# Mutating an antibody Fv against an Actinomycetes nucleotidyltransferase

The target was a nucleotidyltransferase from Actinomycetes: MPQIIDAPVDVELTSDGDPRAFVWNRFEHTVIGQPQAVFKRTRWWENAGSPTRIDTELWRLDASRGGEEQRRYDLRRGADGTWTLALDWG

The starting Fv, numbered sequentially along each chain, was: VH: EVQLVQSGAEVKKPGSSVKVSCKASGGTFSRDAISWVRQAPGQGLEWMGGINLILGYTNYAQKFQGRVTITADESTSTAYMELSSLRSEDTAVYYCARLDVLSEIPEYSWGQGTLVTVSS VL: NFMLTQPHSVSESPGKTVTISCTRSSGSIELIVIYWYQQRPGSAPTTVIYRDDQRPSGVPDRFSGSIDSSSNSASLTISGLKTEDEADYYCQSRDISRFVTVFGGGTKLTVL

The predicted pose of the binder on its target:
């Protein structure tokens, strides 16, 4: 059963905007493999859409805090640009 | 235990370049992050840049951007730092420091240091 | 983007306890991980604390690390001071959002 975390985190991004590292619970986590964008913000200005549309991002990824074990996490980026570690899938 | 052995001391003229090597043993080099840190006489530690082999990127302190190049050769487990356009204020001991990025116990290992003296 | 500020020097008598602070200038200390290094004259630095409060193998348990969120700082505490502890001590972390490594300015510990 996934554990809800919902804690603020700083996230290191690639030049393409993909998560590659974050700090949680005093551990540096390294993203392993390809992160998956489950939901990504819409560029509303390109589609002349409603200004009330929320730009959010949800990423699912595997990360290691050291050692051989990897855990799957969801990272969320809110409309204000802040990142949250949302879920620990195990 | 991880050990880092750096190349020997060098005396350089202003305007020249220096390339310092750092050979690692132990661990899995492809998982390493290697940082280069220098220390001028009587001064503190100054980070110059690093290479992260598992994440596949190199980054430099802004002060050294354009003068420093950090590379690695995985087949020999050796990292390199090249500093160009040397000035007298580049006289320092240059250290490499290594971390196995996926280690459960992330203990940084330091090389013995390489003295680079820049004098006319 | 942020700096780590340490006192320039501290001193204390053998057998006593000393604490060296490491204060983050902007942003929360809770969002970064702190490492501590000891450097004796003429030698390379060695790790005495990793991940805020963990000791590498071979480091005596009289060395301890801590984080204090209210002062936005980390601390290295050395109890039962010995003359061999006389060295320079550096805290270090990474500014992950800017992809850089940050060192504190260093603290000279004198044991008198």
């Amino acid at each position: 059963m996934p554990q809800i975390i919902d804690a603020p985190v700083d996230v290191e991004l690639t030049s393409d905007g993909d998560p590659r590292a974050f700090v949680w619970n005093r551990f540096e986590h390294t993203v392993i493999g390809q992160p998956q964008a489950v939901f990504k913000r819409t560029r509303w200005w390109e589609n002349a859409g409603s200004p009330t549309r929320i730009d959010t991002e949800l990423w699912r990824l595997d990360a290691s805090r050291g050692g051989e074990e990897q855990r799957r996490y969801d990272l969320r980026r809110g409309a204000d640009g802040t990142w949250t570690l949302a879920l620990d899938w195990g | 235990e991880v050990q880092l052995v750096q190349s020997g001391a060098e005396v350089k003229k202003p305007g020249s370049s220096v390339k310092v090597s750092c050979k690692a043993s132990g661990g899995t080099f492809s998982r390493d992050a290697i940082s280069w840190v220098r220390q001028a006489p009587g001064q503190g530690l100054e980070w110059m840049g690093g290479i992260n082999l598992i994440l596949g990127y190199t980054n430099y302190a802004q002060k050294f951007q354009g003068r420093v190049t950090i590379t690695a050769d995985e087949s020999t487990s050796t990292a390199y730092m090249e500093l160009s356009s040397l000035r007298s204020e580049d006289t320092a001991v240059y250290y490499c420091a290594r971390l196995d990025v996926l280690s459960e116990i992330p203990e940084y290992s330091w090389g013995q240091g390489t003295l680079v003296t820049v004098s006319s | 983007n942020f700096m780590l500020t340490q006192p320039h020097s501290v001193s204390e008598s053998p057998g006593k306890t000393v604490t060296i602070s490491c204060t983050r200038s902007s942003g929360s200390i809770e969002l970064i991980v702190i490492y501590w290094y000891q450097q004796r004259p003429g030698s390379a630095p060695t790790t005495v604390i990793y991940r805020d409060d963990q000791r590498p193998s071979g480091v005596p348990d009289r060395f301890s690390g801590s984080i204090d969120s209210s002062s936005n700082s980390a601390s290295l505490t050395i109890s039962g001071l010995k003359t061999e502890d006389e060295a320079d001590y550096y805290c270090q972390s990474r500014d992950i959002s800017r992809f850089v490594t940050v060192f504190g300015g260093g603290t000279k510990l004198t044991v008198l």

All structures and outcomes were computed, with a prediction rather than an assay deciding each comparison.

Mutant 1. VH L55H + VL I96L changed a CDR-H2 leucine that lay against target T30 and a CDR-L3 isoleucine that touched target D10 and E12. With these mutations, predicted affinity rose above that of the starting Fv, and the mutant became the running best. VH H55 met target R20 and hydrogen-bonded to the backbone of target V31, while VL L96 spread over target D10, V11, E12, A21, F22 and V23. Nearby, VH N59 gained a hydrogen bond to target R20, and VH Y57 traded its bond to target E12 for contact with target T14. Either the histidine's polar ring or the leucine's broader coverage of the strands could have helped.

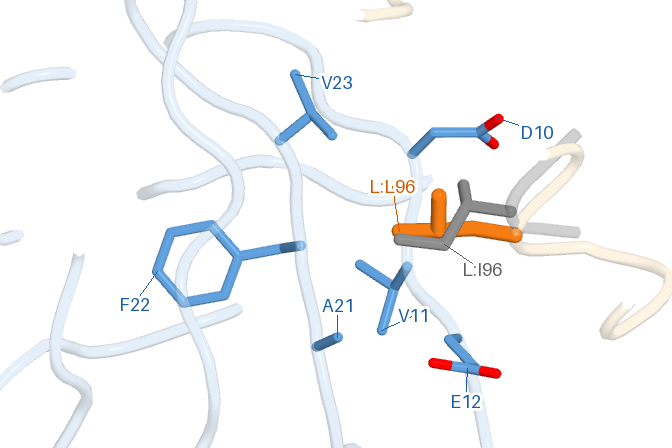
VL I96L beside target D10, V11, E12, A21, F22 and V23, with the old side chain gray, the new one orange and the target residues blue. Here and below, any dashes link polar atoms that lie close in one sampled model; a bond that most other predictions lack is treated as absent in the text.

Mutant 2. VH E104Y + VL V33E replaced a CDR-H3 glutamate resting on target G67 and a CDR-L1 valine touching target V23 and R26. Predicted binding was far worse than that of the running best. The complex could not be modelled reliably, so no new contacts could be read. A charge beside nonpolar target V23 may have been costly, as may a bulky ring against the target's glycine loop.

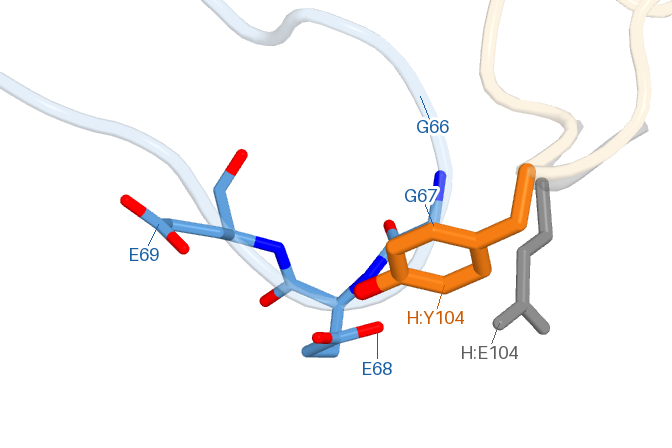
VH E104Y laid onto the earlier design's pose, with target G66, G67, E68 and E69.

Mutant 3. VL I29E + VL I32Y altered CDR-L1, where VL I29 only grazed target R26 and VL I32 hydrogen-bonded to it through the main chain. Applied to the running best, the pair strongly disfavored predicted binding. No dependable placement emerged. A backbone bond needs no particular side chain, but it does need the loop in position, and these mutations may have reshaped the loop.

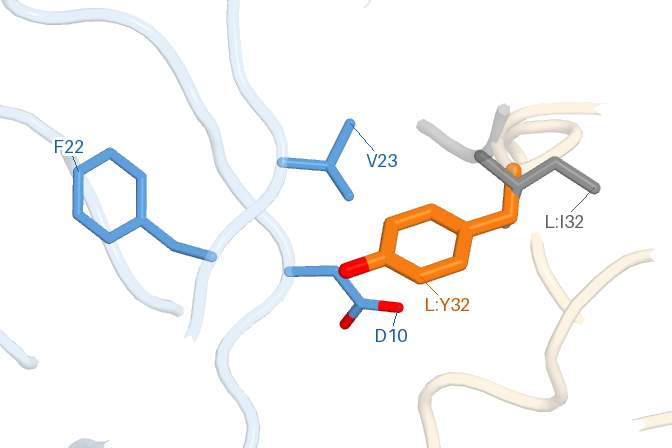
VL I32Y laid onto the earlier design's pose, with target D10, F22 and V23.

Mutant 4. VL R94N removed the CDR-L3 arginine that formed salt bridges with target E12 and E28. Against the running best, computed binding came out far worse. The binder's position became uncertain, and here a single mutation was responsible. Asparagine, short and neutral, probably could neither span the target glutamates nor offset their charge.

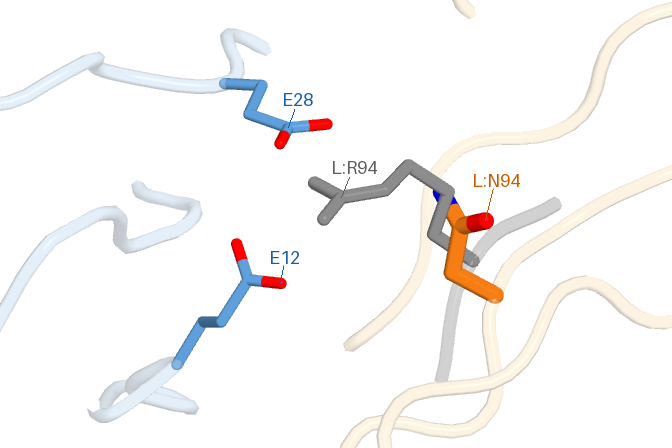
VL R94N laid onto the earlier design's pose, with target E12 and E28.

Mutant 5. VH L102I + VL L96I exchanged leucines for their isomer. In CDR-H3, VH L102 shared a backbone-to-backbone hydrogen bond with target G67, while VL L96 covered target D10 to E12 and A21 to V23. This mutant was predicted to bind more weakly than the running best. Its contacts could not be assigned with confidence. Isoleucine branches closer to the backbone, which may have strained CDR-H3 or given up the wider reach of VL L96.

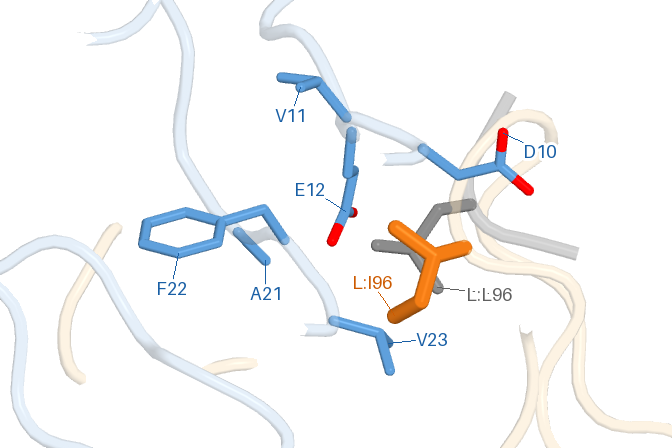
VL L96I with target D10, V11, E12, A21, F22 and V23.

Mutant 6. VH V101S + VL L96R replaced the CDR-H3 valine lying against target T30 and the same CDR-L3 leucine on the target strands. The pair yielded a much looser predicted binder than the running best. No trustworthy complex was obtained. Serine offered less nonpolar surface, and arginine may have been a poor match for target A21 and V23 despite the acids nearby.

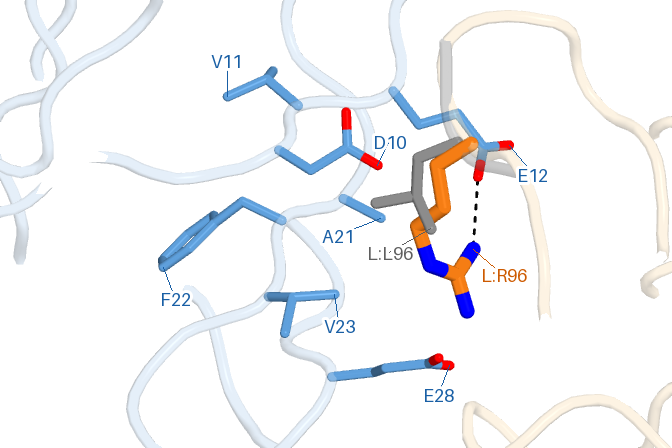
VL L96R with target D10, V11, E12, A21, F22, V23 and E28.

Mutant 7. VH I54F enlarged a CDR-H2 isoleucine that only brushed target T30, V31 and I32. With this mutation, predicted affinity rose sharply, and it was carried into the running best. VH F54 settled against target T30 and I32. Target T30 also gained a hydrogen bond from the VH V101 backbone and contact with VH L102. VH Y57 returned from target T14 to its bond with target E12, while VH N59 lost its bond to target R20 and VL F99 left target L13. The ring likely filled a gap and helped seat the neighboring CDR-H3.

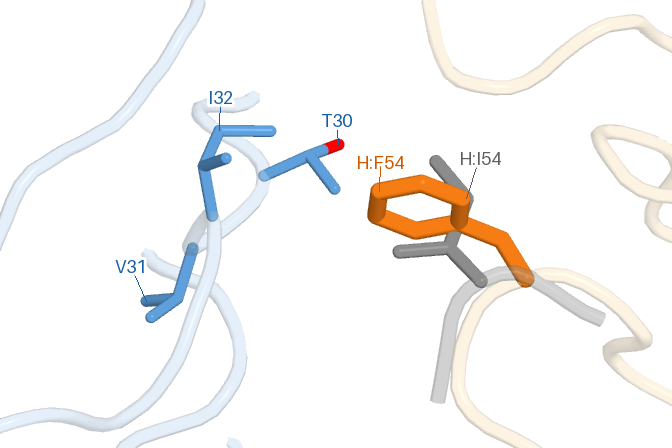
VH I54F with target T30, V31 and I32.

Mutant 8. VL L31E + VL I32V changed a CDR-L1 leucine in faint contact with target P8, D10, V23 and R26, and the isoleucine whose backbone bonded to target R26. Modelled binding was far worse than that of the running best. The prediction settled on no clear arrangement. The glutamate may have been repelled by target D10, or the smaller valine may have supported the loop less well.

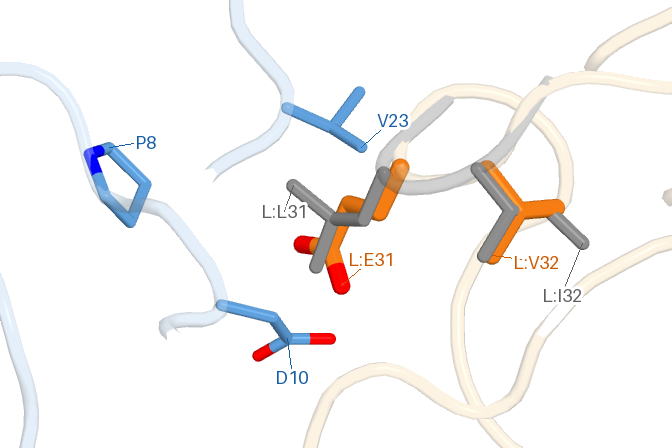
VL L31E + VL I32V laid onto the earlier design's pose, with target P8, D10 and V23.

Mutant 9. VH L102T + VH E104S put small polar residues into CDR-H3, where the leucine touched target T30 and bonded to the backbone of target G67, and the glutamate lay against that glycine. Applied to the running best, the pair was predicted to disfavor binding heavily. VH T102 kept the backbone bond but lost target T30, VH S104 sat against target G66, and VL F99 regained target L13. The backbone bond alone seemed insufficient, suggesting that the leucine's bulk, the glutamate's reach or charge, or both mattered.

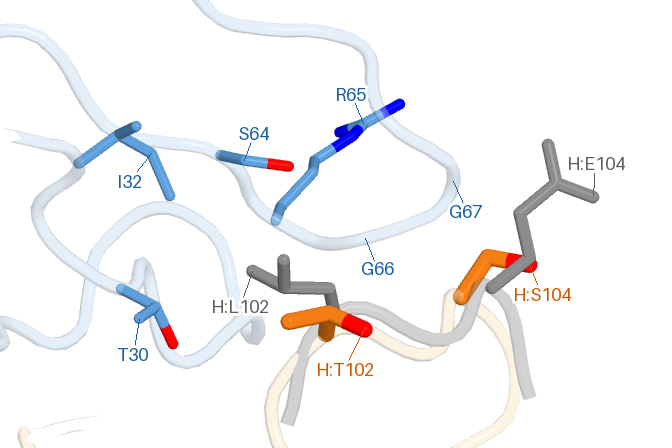
VH L102T + VH E104S with target T30, I32, S64, R65, G66 and G67.

Mutant 10. VL L31I reshaped the leucine that skimmed target P8, D10, V23 and R26. Computed binding was about equivalent to that of the running best, and the mutation was not kept. VL I31 rested on target D10, which also gained hydrogen bonds from the backbones of VL L96 and VL S97. The contacts did not explain why these additions brought no predicted benefit.

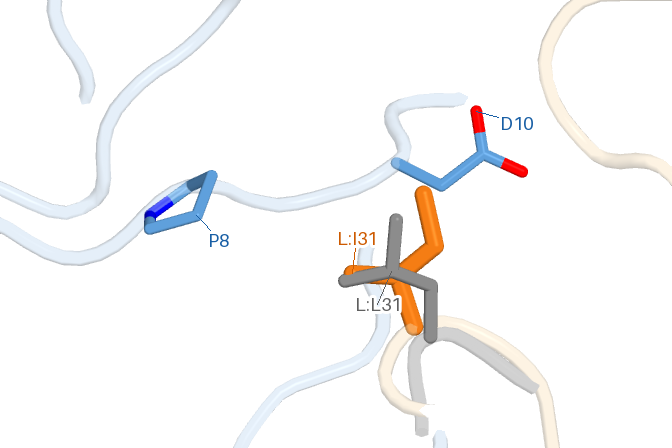
VL L31I with target P8 and D10.

Mutant 11. VL D52W + VL R94H replaced the CDR-L2 aspartate paired with target R26 and the arginine paired with target E12 and E28. This mutant was expected to bind far more weakly than the running best. It had no reliable binding geometry. Lost charge pairing was the likely cause, since tryptophan is neutral and histidine mostly so. Mutant 4 had already suffered from losing the arginine alone, so the aspartate's share remained unknown.

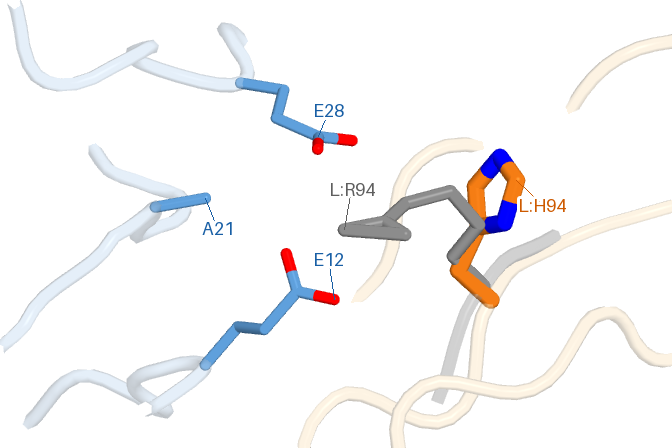
VL R94H laid onto the earlier design's pose, with target E12, A21 and E28.

Mutant 12. VH Y57D + VL R51G removed a CDR-H2 tyrosine that hydrogen-bonded to target E12 and leaned on target R20, and a CDR-L2 arginine lying along target R26 and F27. The pair gave a far looser modelled binder than the running best. VH D57 formed a salt bridge with target R20 and VH L102 reached target I32, but VL G51 scarcely met target R26. The new contacts apparently could not make up for the loss of one or both large side chains.

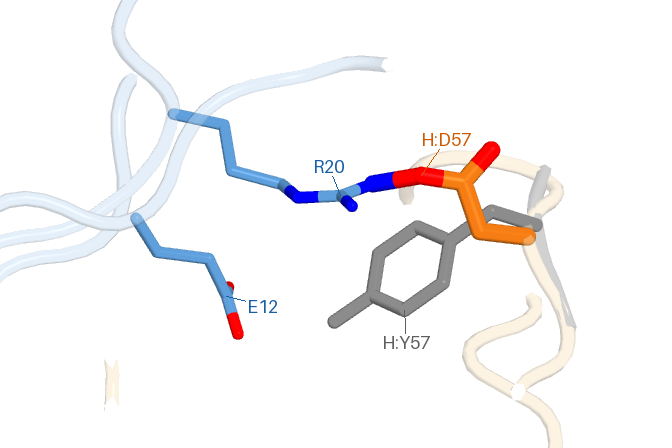
VH Y57D with target E12 and R20.

Mutant 13. VL V33Y + VL D52R enlarged the valine touching target V23 and R26 and reversed the charge of the aspartate paired with target R26. With these mutations, predicted affinity fell below that of the running best. The binder adopted a different pose: VL Y33 lay on target D6, A7, P8 and T84, hydrogen-bonding to the last, and VL R52 touched target P8. Repulsion from target R26 or crowding by the tyrosine may have displaced it.

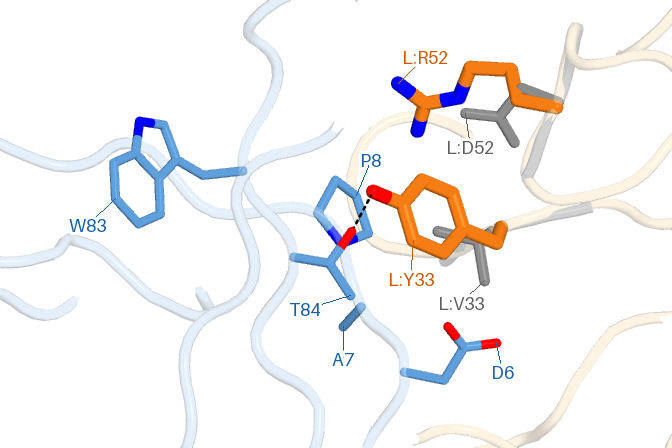
VL V33Y + VL D52R with target D6, A7, P8, W83 and T84, the old binder laid onto the new pose.

Mutant 14. VH E104L made the glutamate beside target G67 nonpolar. Predicted binding afterward was far worse than that of the running best. The binder could not be placed with confidence. This single mutation showed that the position mattered, although its modest contact did not explain why. The glutamate may have stabilized CDR-H3 or suited a partly exposed site.

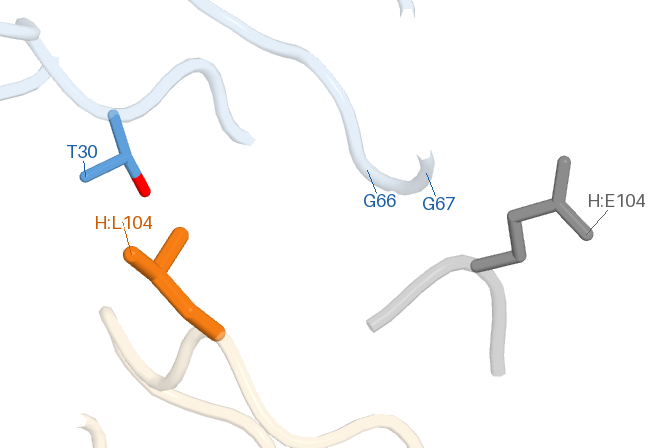
VH E104L laid onto the earlier design's pose, with target T30, G66 and G67.

Mutant 15. VL R51K kept the positive charge of the residue lying along target R26 and F27. Applied to the running best, it strongly disfavored computed binding. No convincing complex resulted. Charge alone was evidently not enough: arginine's flat guanidinium group probably supplied packing that neither lysine nor the glycine of mutant 12 could provide.

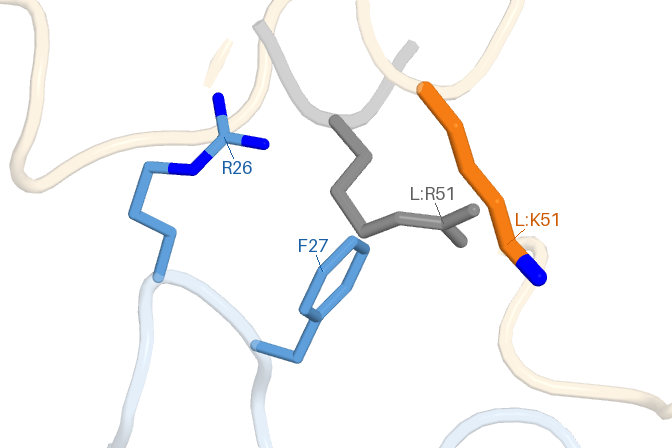
VL R51K with target R26 and F27.

Mutant 16. VH F54Y + VL L31Y added a hydroxyl to the ring on target T30 and I32 and enlarged the leucine that grazed target P8, D10, V23 and R26. Compared with the running best, predicted binding was far worse. The structure was too uncertain to show new contacts. Burying the hydroxyl may have been costly, or the CDR-L1 tyrosine may have lacked room where isoleucine had been tolerated.

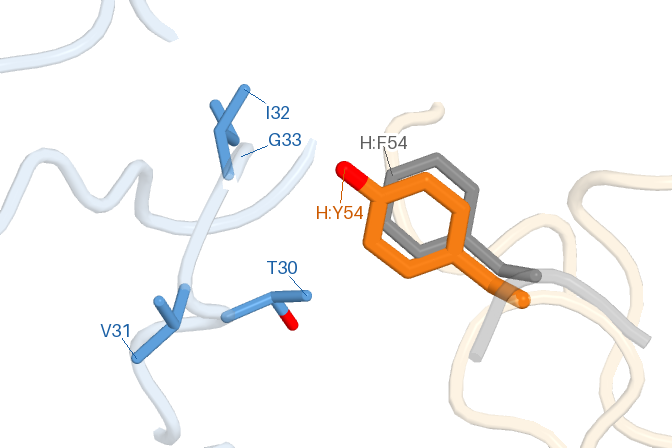
VH F54Y with target T30, V31, I32 and G33.

Mutant 17. VL V33L + VL F99S lengthened the valine touching target V23 and R26 and shrank a CDR-L3 phenylalanine resting on target E12 and R20. This mutant was predicted to bind more strongly than the running best, and took its place. VL L33 extended its contacts to target F27 and E28, and VL R51 gained a hydrogen bond to the backbone of target R26. VL S99 hydrogen-bonded to target E12, while VH Y57 gave up its own bond there and touched target T14. Fuller nonpolar packing, a hydroxyl better suited to the target carboxylate, or both may have accounted for the gain.

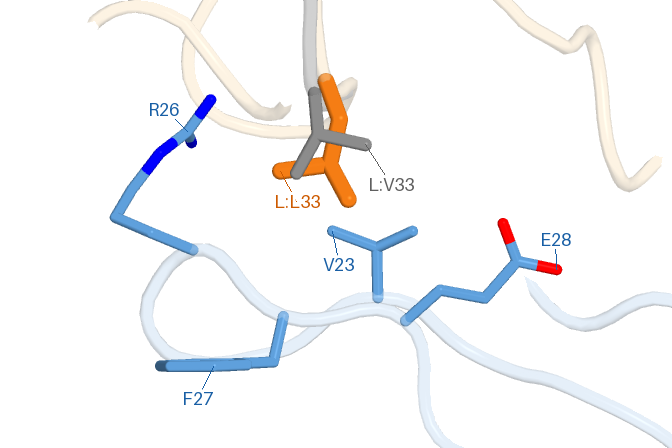
VL V33L with target V23, R26, F27 and E28.

The best design overall was mutant 17, which carried VH I54F + VH L55H + VL V33L + VL I96L + VL F99S and was predicted to bind far better than the starting Fv. Its sequence was: VH: EVQLVQSGAEVKKPGSSVKVSCKASGGTFSRDAISWVRQAPGQGLEWMGGINLFHGYTNYAQKFQGRVTITADESTSTAYMELSSLRSEDTAVYYCARLDVLSEIPEYSWGQGTLVTVSS VL: NFMLTQPHSVSESPGKTVTISCTRSSGSIELILIYWYQQRPGSAPTTVIYRDDQRPSGVPDRFSGSIDSSSNSASLTISGLKTEDEADYYCQSRDLSRSVTVFGGGTKLTVL

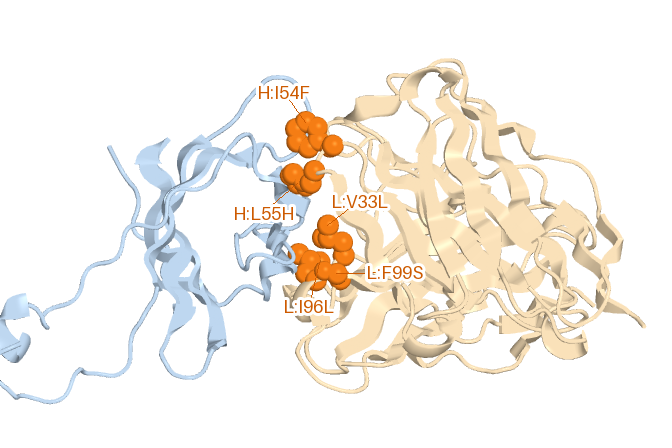
The whole final complex, with the target pale blue, the binder pale orange and the side chains that differ from the start as orange spheres.

On VL, the predictions favored charged residues matched to the target: VL R94 bridging target E12 and E28, and VL D52 pairing with target R26, which the backbones of VL E30 and VL I32 also held. They favored arginine specifically at VL 51, against target R26 and F27. Leucines at VL 33 and VL 96 covered the surface around target V23, and a serine at VL 99 met target E12, although each arrived with another mutation.

On VH, the predictions favored a nonpolar aromatic ring at VH 54 against target T30 and I32, the clearest single gain. The preferred design also had histidine at VH 55 bonding to the target V31 backbone, tyrosine at VH 57 on target R20, aliphatic VH V101 and VH L102 by target T30, and glutamate at VH 104 by target G67.

The predictions argued most directly against replacing VL R94, VL R51 or VH E104. Paired mutations also cautioned against new acids or tyrosines in CDR-L1 and small polar residues in CDR-H3. An added hydrogen bond or salt bridge did not by itself ensure better predicted binding.